Reading a binding site through edits: an antibody against a bacterial RusA family endodeoxyribonuclease

The target is a RusA family crossover junction endodeoxyribonuclease from Bacteria, numbered sequentially; the sequence may be one domain of it: MLPFEFIVTGSPVSLQTNNRTLLQNWKAKVRQAALDRLPVGASPIITPVRVIIAHYYKRQPPDIDNIIKPIIDGLNLVVYADDKQVTDLIVKRRNLKSLVNVQTIPAIIAQAFANDEPFVYVKIDVASEPFEL
The starting binder is an antibody Fv with a heavy chain (HC) and a light chain (LC), each numbered sequentially from 1: VH: EVQLQESGPSLVKPSQTLSLTCSVTGDSVTNQAWSWIRKFPGNKLEYMGYITASGSTYYHPSLKSRISITRDTSKNQYYLQLNSVTTEDTATYYCASALGTVWGAGTTVTVSS VL: DIVLTQSPATLSVTPGDSVSLSCRASQSVVIDVHWYQQKSHESPRLLIKYRKTRLSGIPSRFSGSGSGTDFTLSINSVETEDFGMYFCQQFDDDHSTFGGGTKLEIK

Backbone model:
């Protein structure tokens, strides 16, 4: 099942928001995007994982550390059995307005990039070897 | 294949503590999240709470002051403890995976003087 | 607490009929509704998770739909083994609640 990759359209919601409904809607959107890509009958992963989150934004993104937990929590019991299995985390943000003349676009990103609207790329992979920096 | 089996008393007196055991076979108790669910007379279900693979617990707010869910990895079991029971706690108690994909057969507990 | 209201309480049908069972939440649960079947003297069985994702081994005549507060379990061409109780469940990160159930019975 690994690596497991998916796209969530829209802008991530900050952990710091006062709007619980907005946060719940975002978590559910993350969850649905993962469910749409999971193999039929897939069980949650029970081993350590590395998660890569890349936010492709147009304007005023949330602080990069505040988008992490809503996404990680949204995948709990769906992709992995416990979010404490997330031992490696890489978070990136990229300004869509700065991405011009790009030679190679990963196939999974291509449609979302062509739509020119914000999105989040998520990848769950095997955790890195202990001493790999 | 994962299997769950409840065990414990069928009769508990009011004000006492109800203690139930769920024995897990076919998987480690640390590999999933596990729940306790009860069915009252009249076919009403209540999700009592669950314990995560890492051992964190989450409880129904109405039970939070008197419920405890714990586990023993060496015995591959997890437990329900419900303090200060009343006749309103009479129910069939099920252990189940937190996602509801696997259920025990249930054990009926009567709370009576 | 999120209250789930299932209707009707009892649905009497002839095998071969198609039916819809309703679950309404007191506040939005977005997609986080799950459907269970429970027959007499059996444990509940999960049919559908996250409003529409059917579990492995569940017949295709079962389907789920809805979002927000209104959810539906549909059974196309009811079979004799389908009679029993049906429960909806919401599951958020903190806790879960069940609906009161719909009894599907033979007419």
């Amino acid at each position: 099942m690994l690596p497991f990759e998916f796209i969530v359209t829209g802008s991530p919601v900050s952990l710091q928001t006062n709007n619980r409904t907005l946060l719940q809607n975002w978590k559910a959107k993350v969850r649905q995007a993962a469910l749409d890509r999971l193999p039929v009958g897939a069980s949650p992963i029970i081993t350590p994982v590395r998660v890569i989150i890349a936010h492709y934004y147009k304007r005023q993104p949330p602080d990069i550390d505040n988008i992490i937990k809503p996404i990680i929590d949204g995948l709990n019991l769906v992709v992995y059995a416990d979010d404490k299995q997330v031992t490696d985390l890489i978070v990136k943000r990229r300004n869509l307005k700065s991405l011009v003349n790009v030679q190679t676009i990963p196939a999974i990103i291509a449609q979302a990039f062509a739509n020119d609207e914000p999105f989040v790329y998520v990848k769950i992979d095997v955790a890195s070897e202990p001493f790999e920096l | 294949e994962v299997q769950l089996q409840e065990s414990g008393p069928s009769l508990v007196k009011p004000s006492q503590t109800l203690s139930l055991t769920c024995s897990v076979t076919g998987d480690s108790v640390t590999n999933q999240a596990w729940s306790w669910i009860r069915k009252f007379p009249g076919n009403k279900l209540e999700y009592m709470g669950y314990i995560t693979a890492s051992g964190s617990t989450y409880y129904h707010p109405s039970l939070k002051s008197r419920i405890s869910i714990t586990r023993d990895t060496s015995k591959n079991q997890y437990y329900l403890q419900l303090n200060s029971v009343t006749t309103e706690d009479t129910a069939t108690y099920y252990c189940a995976s937190a996602l509801g994909t696997v259920w025990g057969a249930g054990t009926t507990v009567t709370v009576s003087s | 607490d999120i209250v789930l209201t299932q209707s009707p309480a009892t649905l009497s049908v002839t095998p071969g009929d198609s039916v819809s069972l309703s679950c309404r939440a007191s506040q939005s649960v977005v997609i986080d509704v799950h459907w269970y079947q429970q027959k007499s003297h059996e444990s509940p069985r999960l049919l559908i998770k996250y409003r529409k994702t059917r579990l492995s081994g569940i017949p295709s005549r079962f389907s789920g739909s809805g979002s927000g507060t209104d959810f539906t379990l549909s059974i196309n061409s009811v079979e004799t083994e389908d009679f029993g109780m049906y429960f909806c469940q919401q599951f958020d990160d903190d806790h879960s609640t069940f609906g009161g159930g719909t009894k599907l019975e033979i007419k």
Every structure, contact and effect on binding described here was computed with a structure prediction model, and none was measured.

The first round combined HC N31W/T52L with LC D94N. In the starting design, the first baseline, HC Asn31 in CDR-H1 packed against target Ile46, and HC Thr52 in CDR-H2 hydrogen-bonded to target Asp82. LC Asp94, in CDR-L3, had no lasting contact with the target. Together the edits were predicted to destabilize the complex strongly, so the baseline stayed. The model gave no trustworthy placement for the variant, so its new contacts cannot be read. One possible factor is Leu52, which put a nonpolar side chain where Thr had faced a charged Asp.

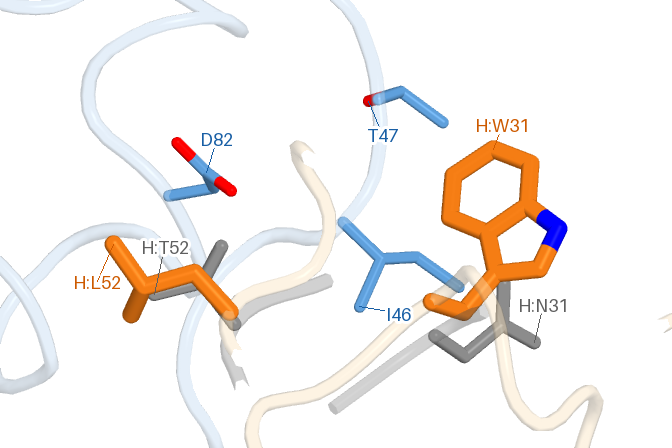
HC N31W and T52L near target Ile46, Thr47 and Asp82, with the old side chains gray, the new ones orange and the target's residues blue, the variant being laid onto the earlier design's pose. Each close-up shows one of several predicted models, with close polar atoms joined by dashes; a bond that most other predictions lack is treated as absent in the text.

The second round made three LC edits, D32H/Y50N/D93G. Asp32 in CDR-L1 formed a salt bridge with target Arg31. Tyr50 in CDR-L2 lay against target Arg31, Leu35 and Val78. Asp93 in CDR-L3 paired with target Lys27 but also sat near target Asp73, a like charge. Predicted affinity fell by a large margin, and the baseline was kept. Again the binding pose was too uncertain to show what replaced the old contacts. Asn50 is smaller than Tyr and has no aromatic ring, which may have left the nonpolar part of this site poorly covered.

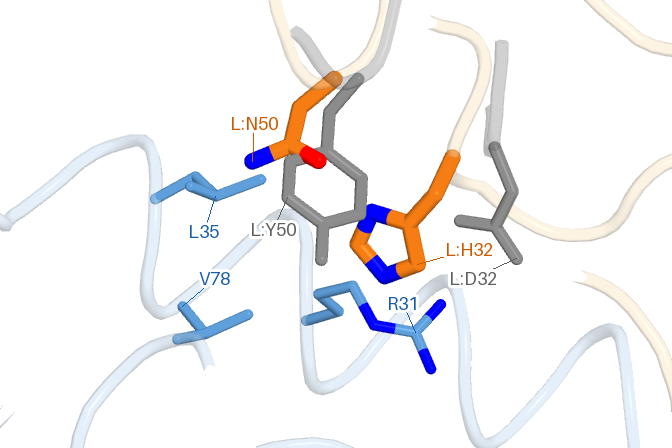
LC Y50N and D32H near target Arg31, Leu35 and Val78, with the variant laid onto the earlier design's pose.

Next came LC V30L/D92Q/D94Y. Val30, in CDR-L1, packed on target Asn25 and Ala28; Asp92, in CDR-L3, made only slight contact with target Arg20; Asp94 still had no steady partner. The predicted effect was strongly negative, leaving the baseline unchanged. No reliable pose emerged, so the contacts do not explain the result. The loss of negative charge at LC 92, close to a basic stretch of the target, is one plausible contributor.

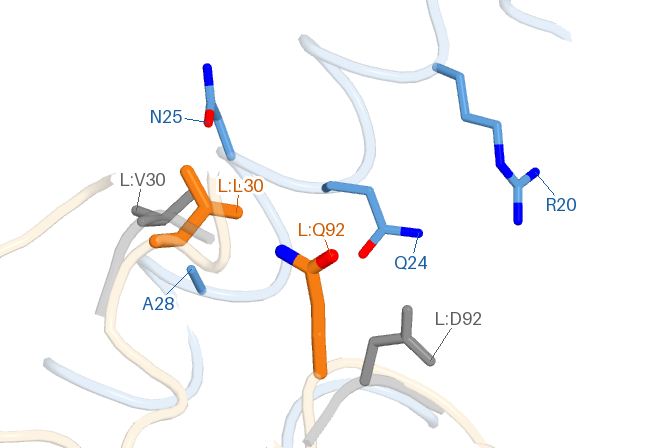
LC V30L and D92Q near target Arg20, Gln24, Asn25 and Ala28.

The fourth round joined HC A33Y/T52N to LC V30A. HC Ala33, in CDR-H1, had only grazed target Leu77, while HC Thr52 hydrogen-bonded to Asp82 and LC Val30 packed on Asn25 and Ala28. This combination was predicted to bind much more tightly, and all three edits were carried into a new baseline. Tyr33 packed on Leu77 and Asp82 and hydrogen-bonded to target Asn76. Asn52 kept only a light touch on Asp82, and Ala30 now packed on target Gln24. LC Ser28 gained side-chain and backbone hydrogen bonds to Gln24, and LC Ile31 gained packing on Arg31. These gains outlasted the loss of HC Ser54's hydrogen bonds to Asp82 and HC Ser56's to target Lys84. The larger, partly nonpolar Tyr probably suited Leu77 better than Ala, though the round cannot separate its share from the others'.

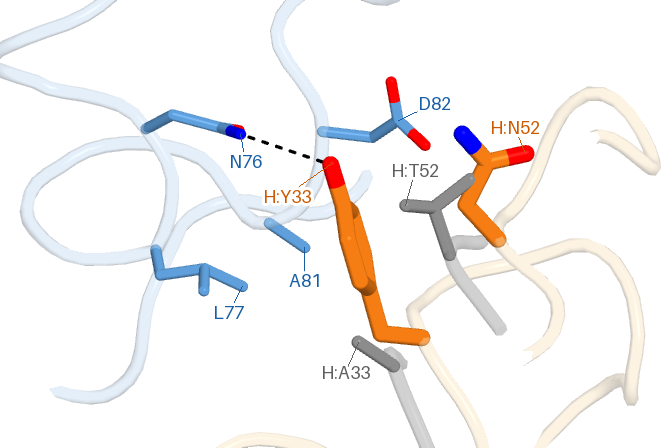
HC A33Y and T52N near target Asn76, Leu77, Ala81 and Asp82.

The fifth round tested HC Y33W/L99W with LC K52R. In the new baseline, HC Tyr33 held Asn76, Leu77 and Asp82, HC Leu99 in CDR-H3 lightly touched Leu77, and LC Lys52 in CDR-L2 lightly touched target Gln32. The variant was predicted to bind far more weakly, and the baseline stood. Yet both Trp side chains packed on Leu77, Trp33 hydrogen-bonded to the backbone of target Ala81, and LC Arg52 formed a salt bridge with target Asp36. Against that, HC Ala53 lost its backbone hydrogen bond to Asp82 and its packing there, and LC Ile31 lost its packing on Arg31. Two bulky Trp residues may have disturbed their surroundings more than their own contacts repaid.

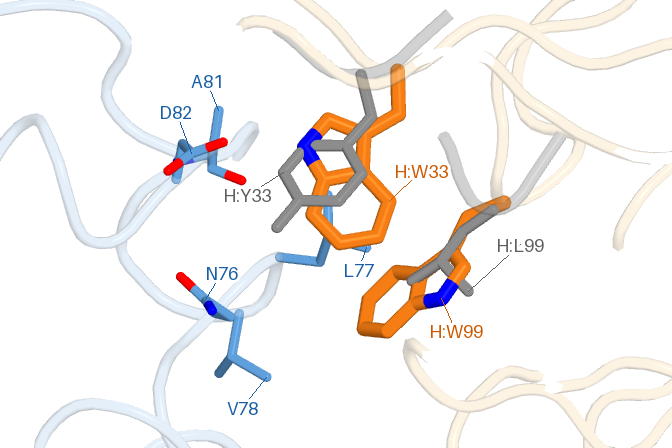
HC Y33W and L99W near target Asn76, Leu77, Val78, Ala81 and Asp82.

The sixth round paired HC N52R with LC Y50H/S56M. HC Asn52 only brushed Asp82, LC Tyr50 packed on Arg31, Leu35 and Val78, and LC Ser56, in CDR-L2, only brushed target Gly41. Predicted affinity was essentially unchanged, and the baseline was retained. Arg52 formed salt bridges with target Asp82 and Asp83, as opposite charges would allow, and Met56 packed on Gly41. His50, however, kept only Leu35, while LC Ser28 lost its side-chain hydrogen bond to Gln24 and LC Ile31 its packing on Ala28. Gains and losses seem to have roughly cancelled.

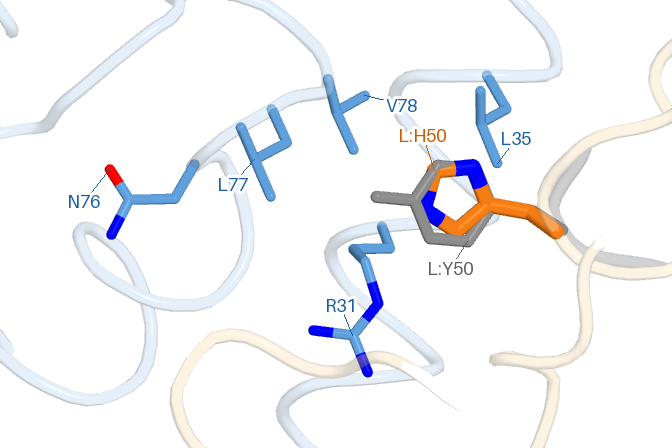
LC Y50H near target Arg31, Leu35, Asn76, Leu77 and Val78.

The seventh round combined HC S56D with LC D32N/D93E. HC Ser56, in CDR-H2, had no steady contact in this baseline; LC Asp32 held Arg31 through a salt bridge, and LC Asp93 sat near the like-charged Asp73. The edits were predicted to stabilize the complex, a plain gain, and all three joined the baseline. HC Asp56 still found no steady partner. LC Asn32 kept a hydrogen bond to Arg31, and LC Glu93 hydrogen-bonded to and packed on Asn76. LC Asp92, itself unedited, gained salt bridges with Lys27 and Arg31. Possibly the uncharged Asn32 left Arg31 freer to pair with Asp92.

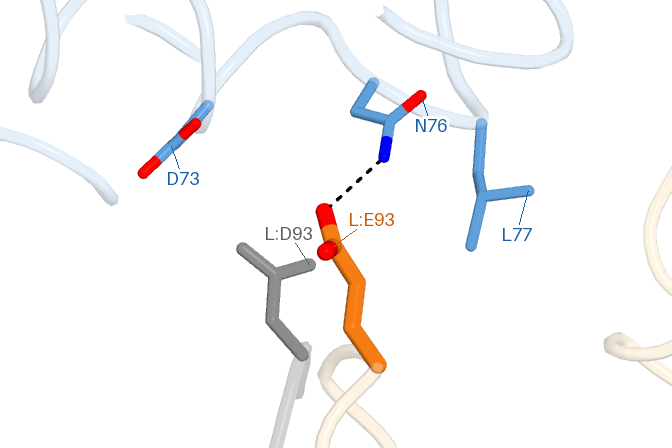
LC D93E near target Asp73, Asn76 and Leu77.

Round eight put HC A53D together with LC I31Y/Y50I. HC Ala53, in CDR-H2, packed on Asp82 and hydrogen-bonded to it through its backbone. LC Ile31, in CDR-L1, packed on Ala28, Arg31 and Gln32, and LC Tyr50 on Arg31, Leu35 and Val78. The set was expected to hurt binding badly, so the baseline did not move. The variant's pose was not dependable enough to trace any contact. A likely problem is HC Asp53, which brought a negative charge up to the negatively charged Asp82.

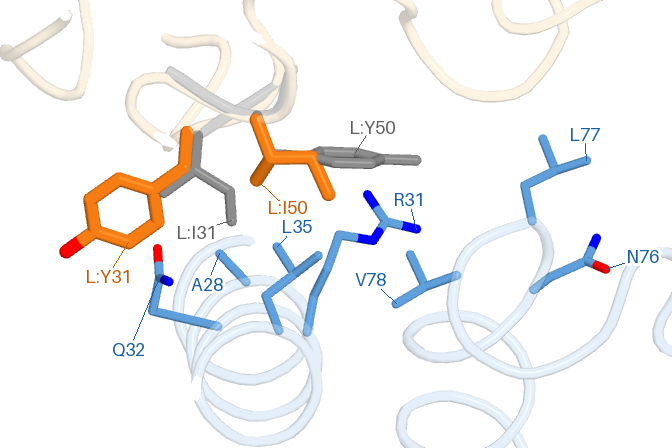
LC I31Y and Y50I near target Ala28, Arg31, Gln32, Leu35, Asn76, Leu77 and Val78, with the variant laid onto the earlier design's pose.

The ninth round brought HC Y33P/N52T and LC H95T. HC Tyr33 packed on Leu77 and hydrogen-bonded to Asn76, HC Asn52 scarcely met Asp82, and LC His95, in CDR-L3, had no steady contact. Predicted affinity rose, again plainly, and the three edits entered the baseline. Pro33 kept the Leu77 packing without the hydrogen bond, Thr52 still only skimmed Asp82, and Thr95 remained without a steady contact. Elsewhere, HC Ser54 packed on Lys84, HC Asp56 formed a salt bridge with Lys84, and LC Glu93 exchanged its Asn76 contacts for a salt bridge with Lys27. The new pairings of opposite charge may account for part of the gain.

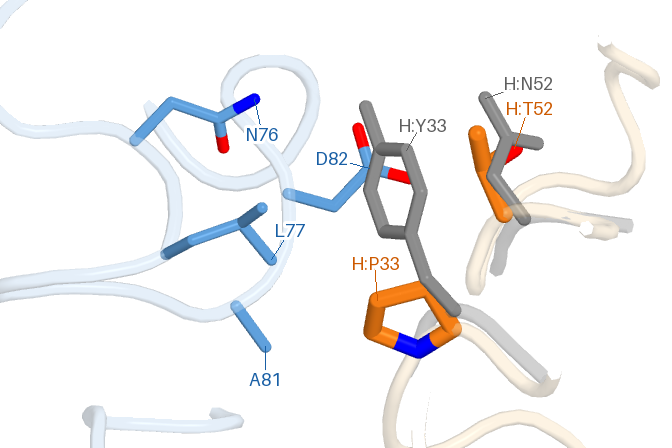
HC Y33P and N52T near target Asn76, Leu77, Ala81 and Asp82.

In the tenth round, HC S54N was tried with LC I31L/F91L. HC Ser54, in CDR-H2, made backbone and side-chain hydrogen bonds to Asp82 and packed on Lys84; LC Ile31 packed on Ala28, Arg31 and Gln32; LC Phe91, in CDR-L3, packed on Leu77. The complex was predicted to be much less stable, and the baseline held. Asn54 kept only Lys84, Leu31 only Ala28, and Leu91 little of Leu77. The HC Asp56–Lys84 and LC Asp92–Lys27 salt bridges also disappeared, as did LC Ser28's side-chain hydrogen bond to Gln24. Leu91 lacks the broad aromatic face of Phe, which may be one reason among several.

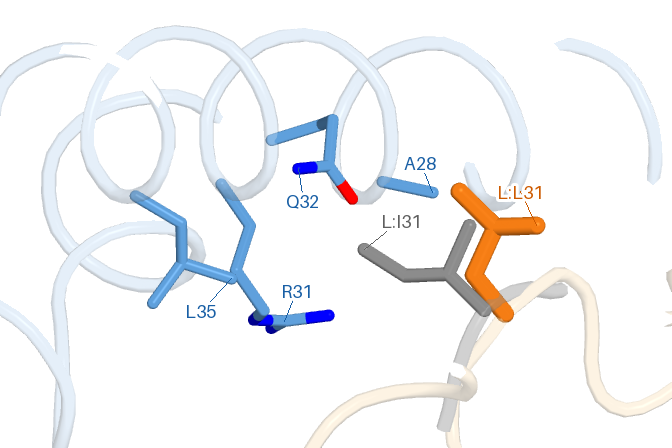
LC I31L near target Ala28, Arg31, Gln32 and Leu35.

Round eleven changed only the light chain, with A30D/V33L/R51H. Ala30 packed on Gln24, Val33 in CDR-L1 had no steady target contact, and Arg51 in CDR-L2 hydrogen-bonded to Gln32. The predicted effect was negative and large; the baseline remained. His51 preserved the bond to Gln32, and Leu33 stayed out of steady contact. Asp30 packed on Ala28 instead of Gln24, while Ser28 lost both hydrogen bonds to Gln24 and Ile31 its hold on Ala28. Glu93 did gain a hydrogen bond to Asn76. A charged Asp against uncharged Ala28 is a poor match, and may have contributed.

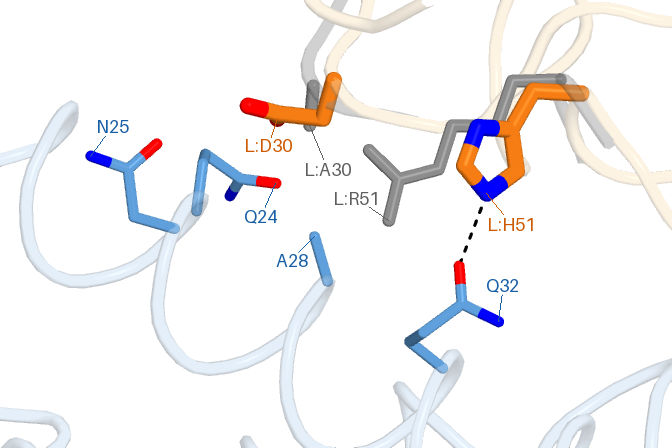
LC A30D and R51H near target Gln24, Asn25, Ala28 and Gln32.

Round twelve comprised HC T52S/D56Y and LC V29I. HC Thr52 skimmed Asp82, HC Asp56 held Lys84 by a salt bridge, and LC Val29, in CDR-L1, made slight contact with Gln24. The variant was predicted to bind more weakly, though not drastically so, and the baseline was kept. Ser52 and Ile29 touched the target about as lightly as before, but Tyr56 had no steady contact. HC Ala53 lost its backbone hydrogen bond to Asp82, while LC Glu93 gained one to Asn76. Tyr cannot replace the negative charge that Asp offered Lys84, which probably mattered.

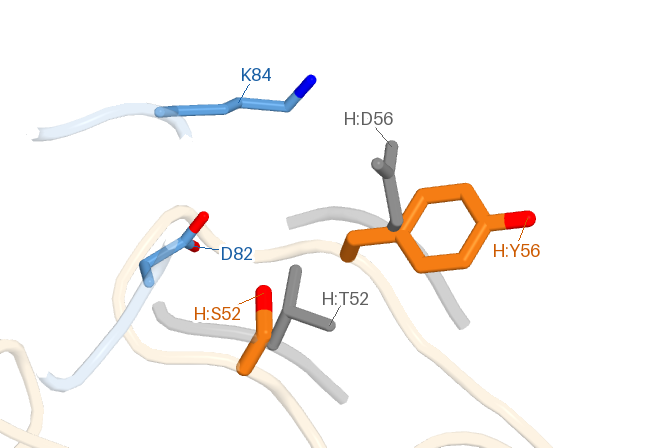
HC D56Y and T52S near target Asp82 and Lys84.

The thirteenth round tested LC I31L/N32D/D92A. Ile31 packed on Ala28, Arg31 and Gln32, Asn32 hydrogen-bonded to Arg31, and Asp92 formed salt bridges with Lys27 and Arg31. Together these edits were expected to hurt binding severely, and the baseline stood. Asp32 did form a salt bridge with Arg31, HC Leu99 packed on Leu77, LC Lys52 packed on Gln32, and LC Glu93 paired with Arg20. But Leu31 kept only Ala28, Ala92 merely grazed Gln24, and the backbone hydrogen bond of HC Ala53 and both hydrogen bonds of LC Ser28 were lost. Removing the charge at LC 92 is a reasonable suspect, since Ala cannot pair with Lys27 or Arg31.

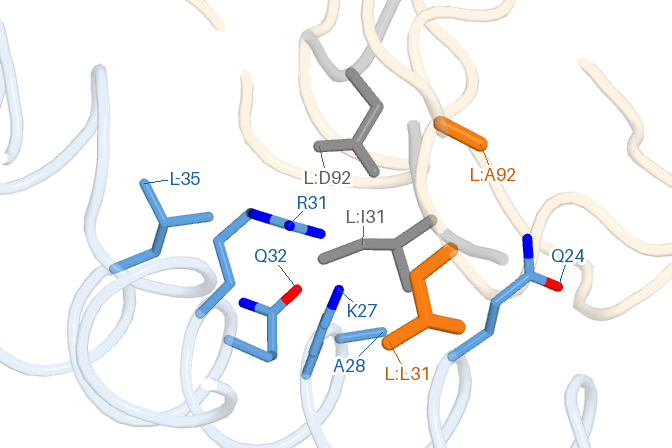
LC I31L and D92A near target Gln24, Lys27, Ala28, Arg31, Gln32 and Leu35.

Round fourteen set HC A53E beside LC R51P/F91I. HC Ala53 packed on Asp82 and bonded to it through its backbone, LC Arg51 hydrogen-bonded to Gln32, and LC Phe91 packed on Leu77. Predicted affinity dropped sharply, and the baseline was unchanged. With no credible pose for the variant, the fate of these contacts is unknown. Glu53 would place a negative charge near Asp82, a probable source of repulsion.

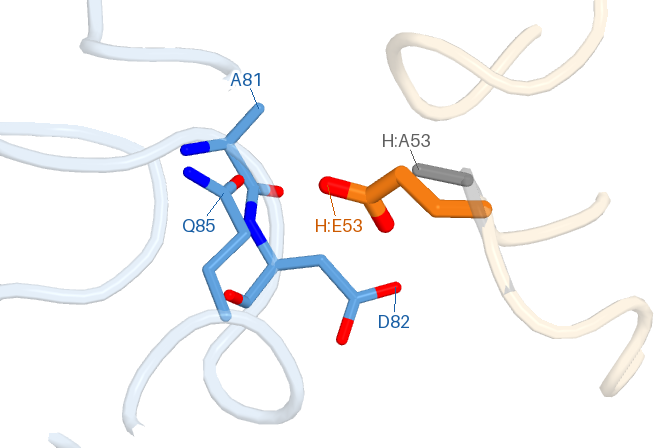
HC A53E near target Ala81, Asp82 and Gln85, with the variant laid onto the earlier design's pose.

Round fifteen combined HC N31S with LC V29T/E93S. HC Asn31 packed on Ile46, LC Val29 lightly touched Gln24, and LC Glu93 paired with Lys27 despite lying near Asp73. The edits were predicted to destabilize the complex moderately, so the baseline stayed in place. Ser31 still packed on Ile46 and Thr29 still touched Gln24 lightly, but Ser93 had no steady contact. The lost charge pairing with Lys27 is the clearest explanation the contacts offer.

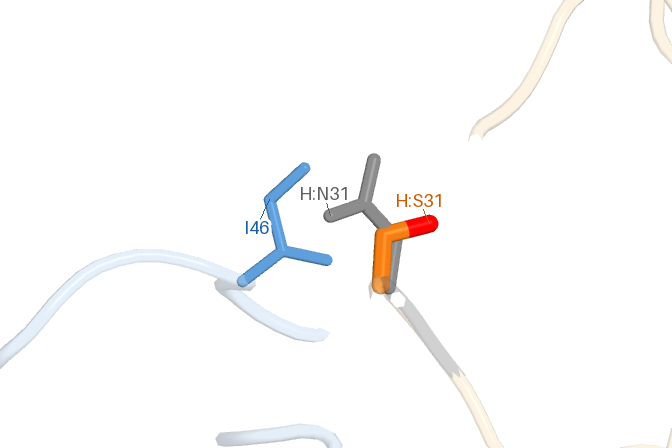
HC N31S near target Ile46.

The best design overall was therefore the baseline set in round nine, predicted to bind far more tightly than the start. It differs from the start by HC A33P/S56D and LC V30A/D32N/D93E/H95T: VH: EVQLQESGPSLVKPSQTLSLTCSVTGDSVTNQPWSWIRKFPGNKLEYMGYITASGDTYYHPSLKSRISITRDTSKNQYYLQLNSVTTEDTATYYCASALGTVWGAGTTVTVSS VL: DIVLTQSPATLSVTPGDSVSLSCRASQSVAINVHWYQQKSHESPRLLIKYRKTRLSGIPSRFSGSGSGTDFTLSINSVETEDFGMYFCQQFDEDTSTFGGGTKLEIK

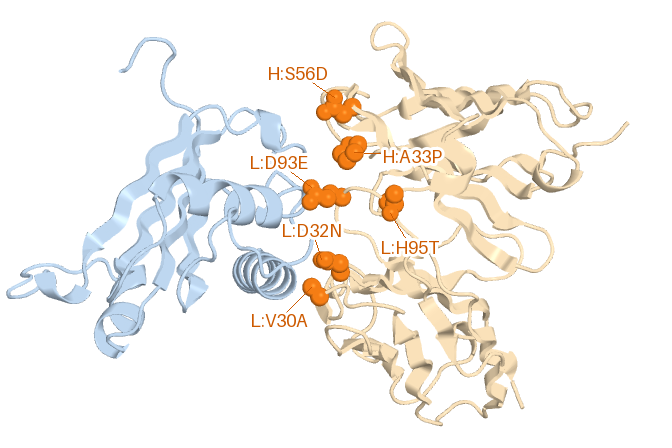
The whole final complex, with the target pale blue, the binder pale orange, and the side chains that differ from the start shown as orange spheres.

What this target seems to want is a binder that matches its charges and covers its nonpolar patches without crowding. On the heavy chain, the predictions favor a small, uncharged residue at 53 and Ser at 54, both beside Asp82, with Asp at 56 for Lys84. Acids at 53 appeared only in rounds with large predicted losses. Position 52 accepted several polar residues, while Leu appeared only in a failing set. At 33, Pro kept useful packing on Leu77, and Asn31 is best left alone, although its own effect was never isolated.

On the light chain, the predictions favor acids at 92 and 93 facing Lys27, with Asp92 also reaching Arg31. Both replacements of Asp92 came with large losses. Asn at 32 can hold Arg31 without a charge. Ile31 and Phe91 supply nonpolar contact, and every set that replaced either one fared much worse. Tyr50 covers Arg31, Leu35 and Val78; His was tolerated there in one mixed set, but Asn and Ile were not. Small Ala30 sits well beside Gln24, where Ser28 also bonds. The things to avoid are acids near Asp82, lost acids near Lys27 and Lys84, and bulky swaps judged only by the contacts they add. Because edits were always made in groups, these remain leanings for single positions, not proofs.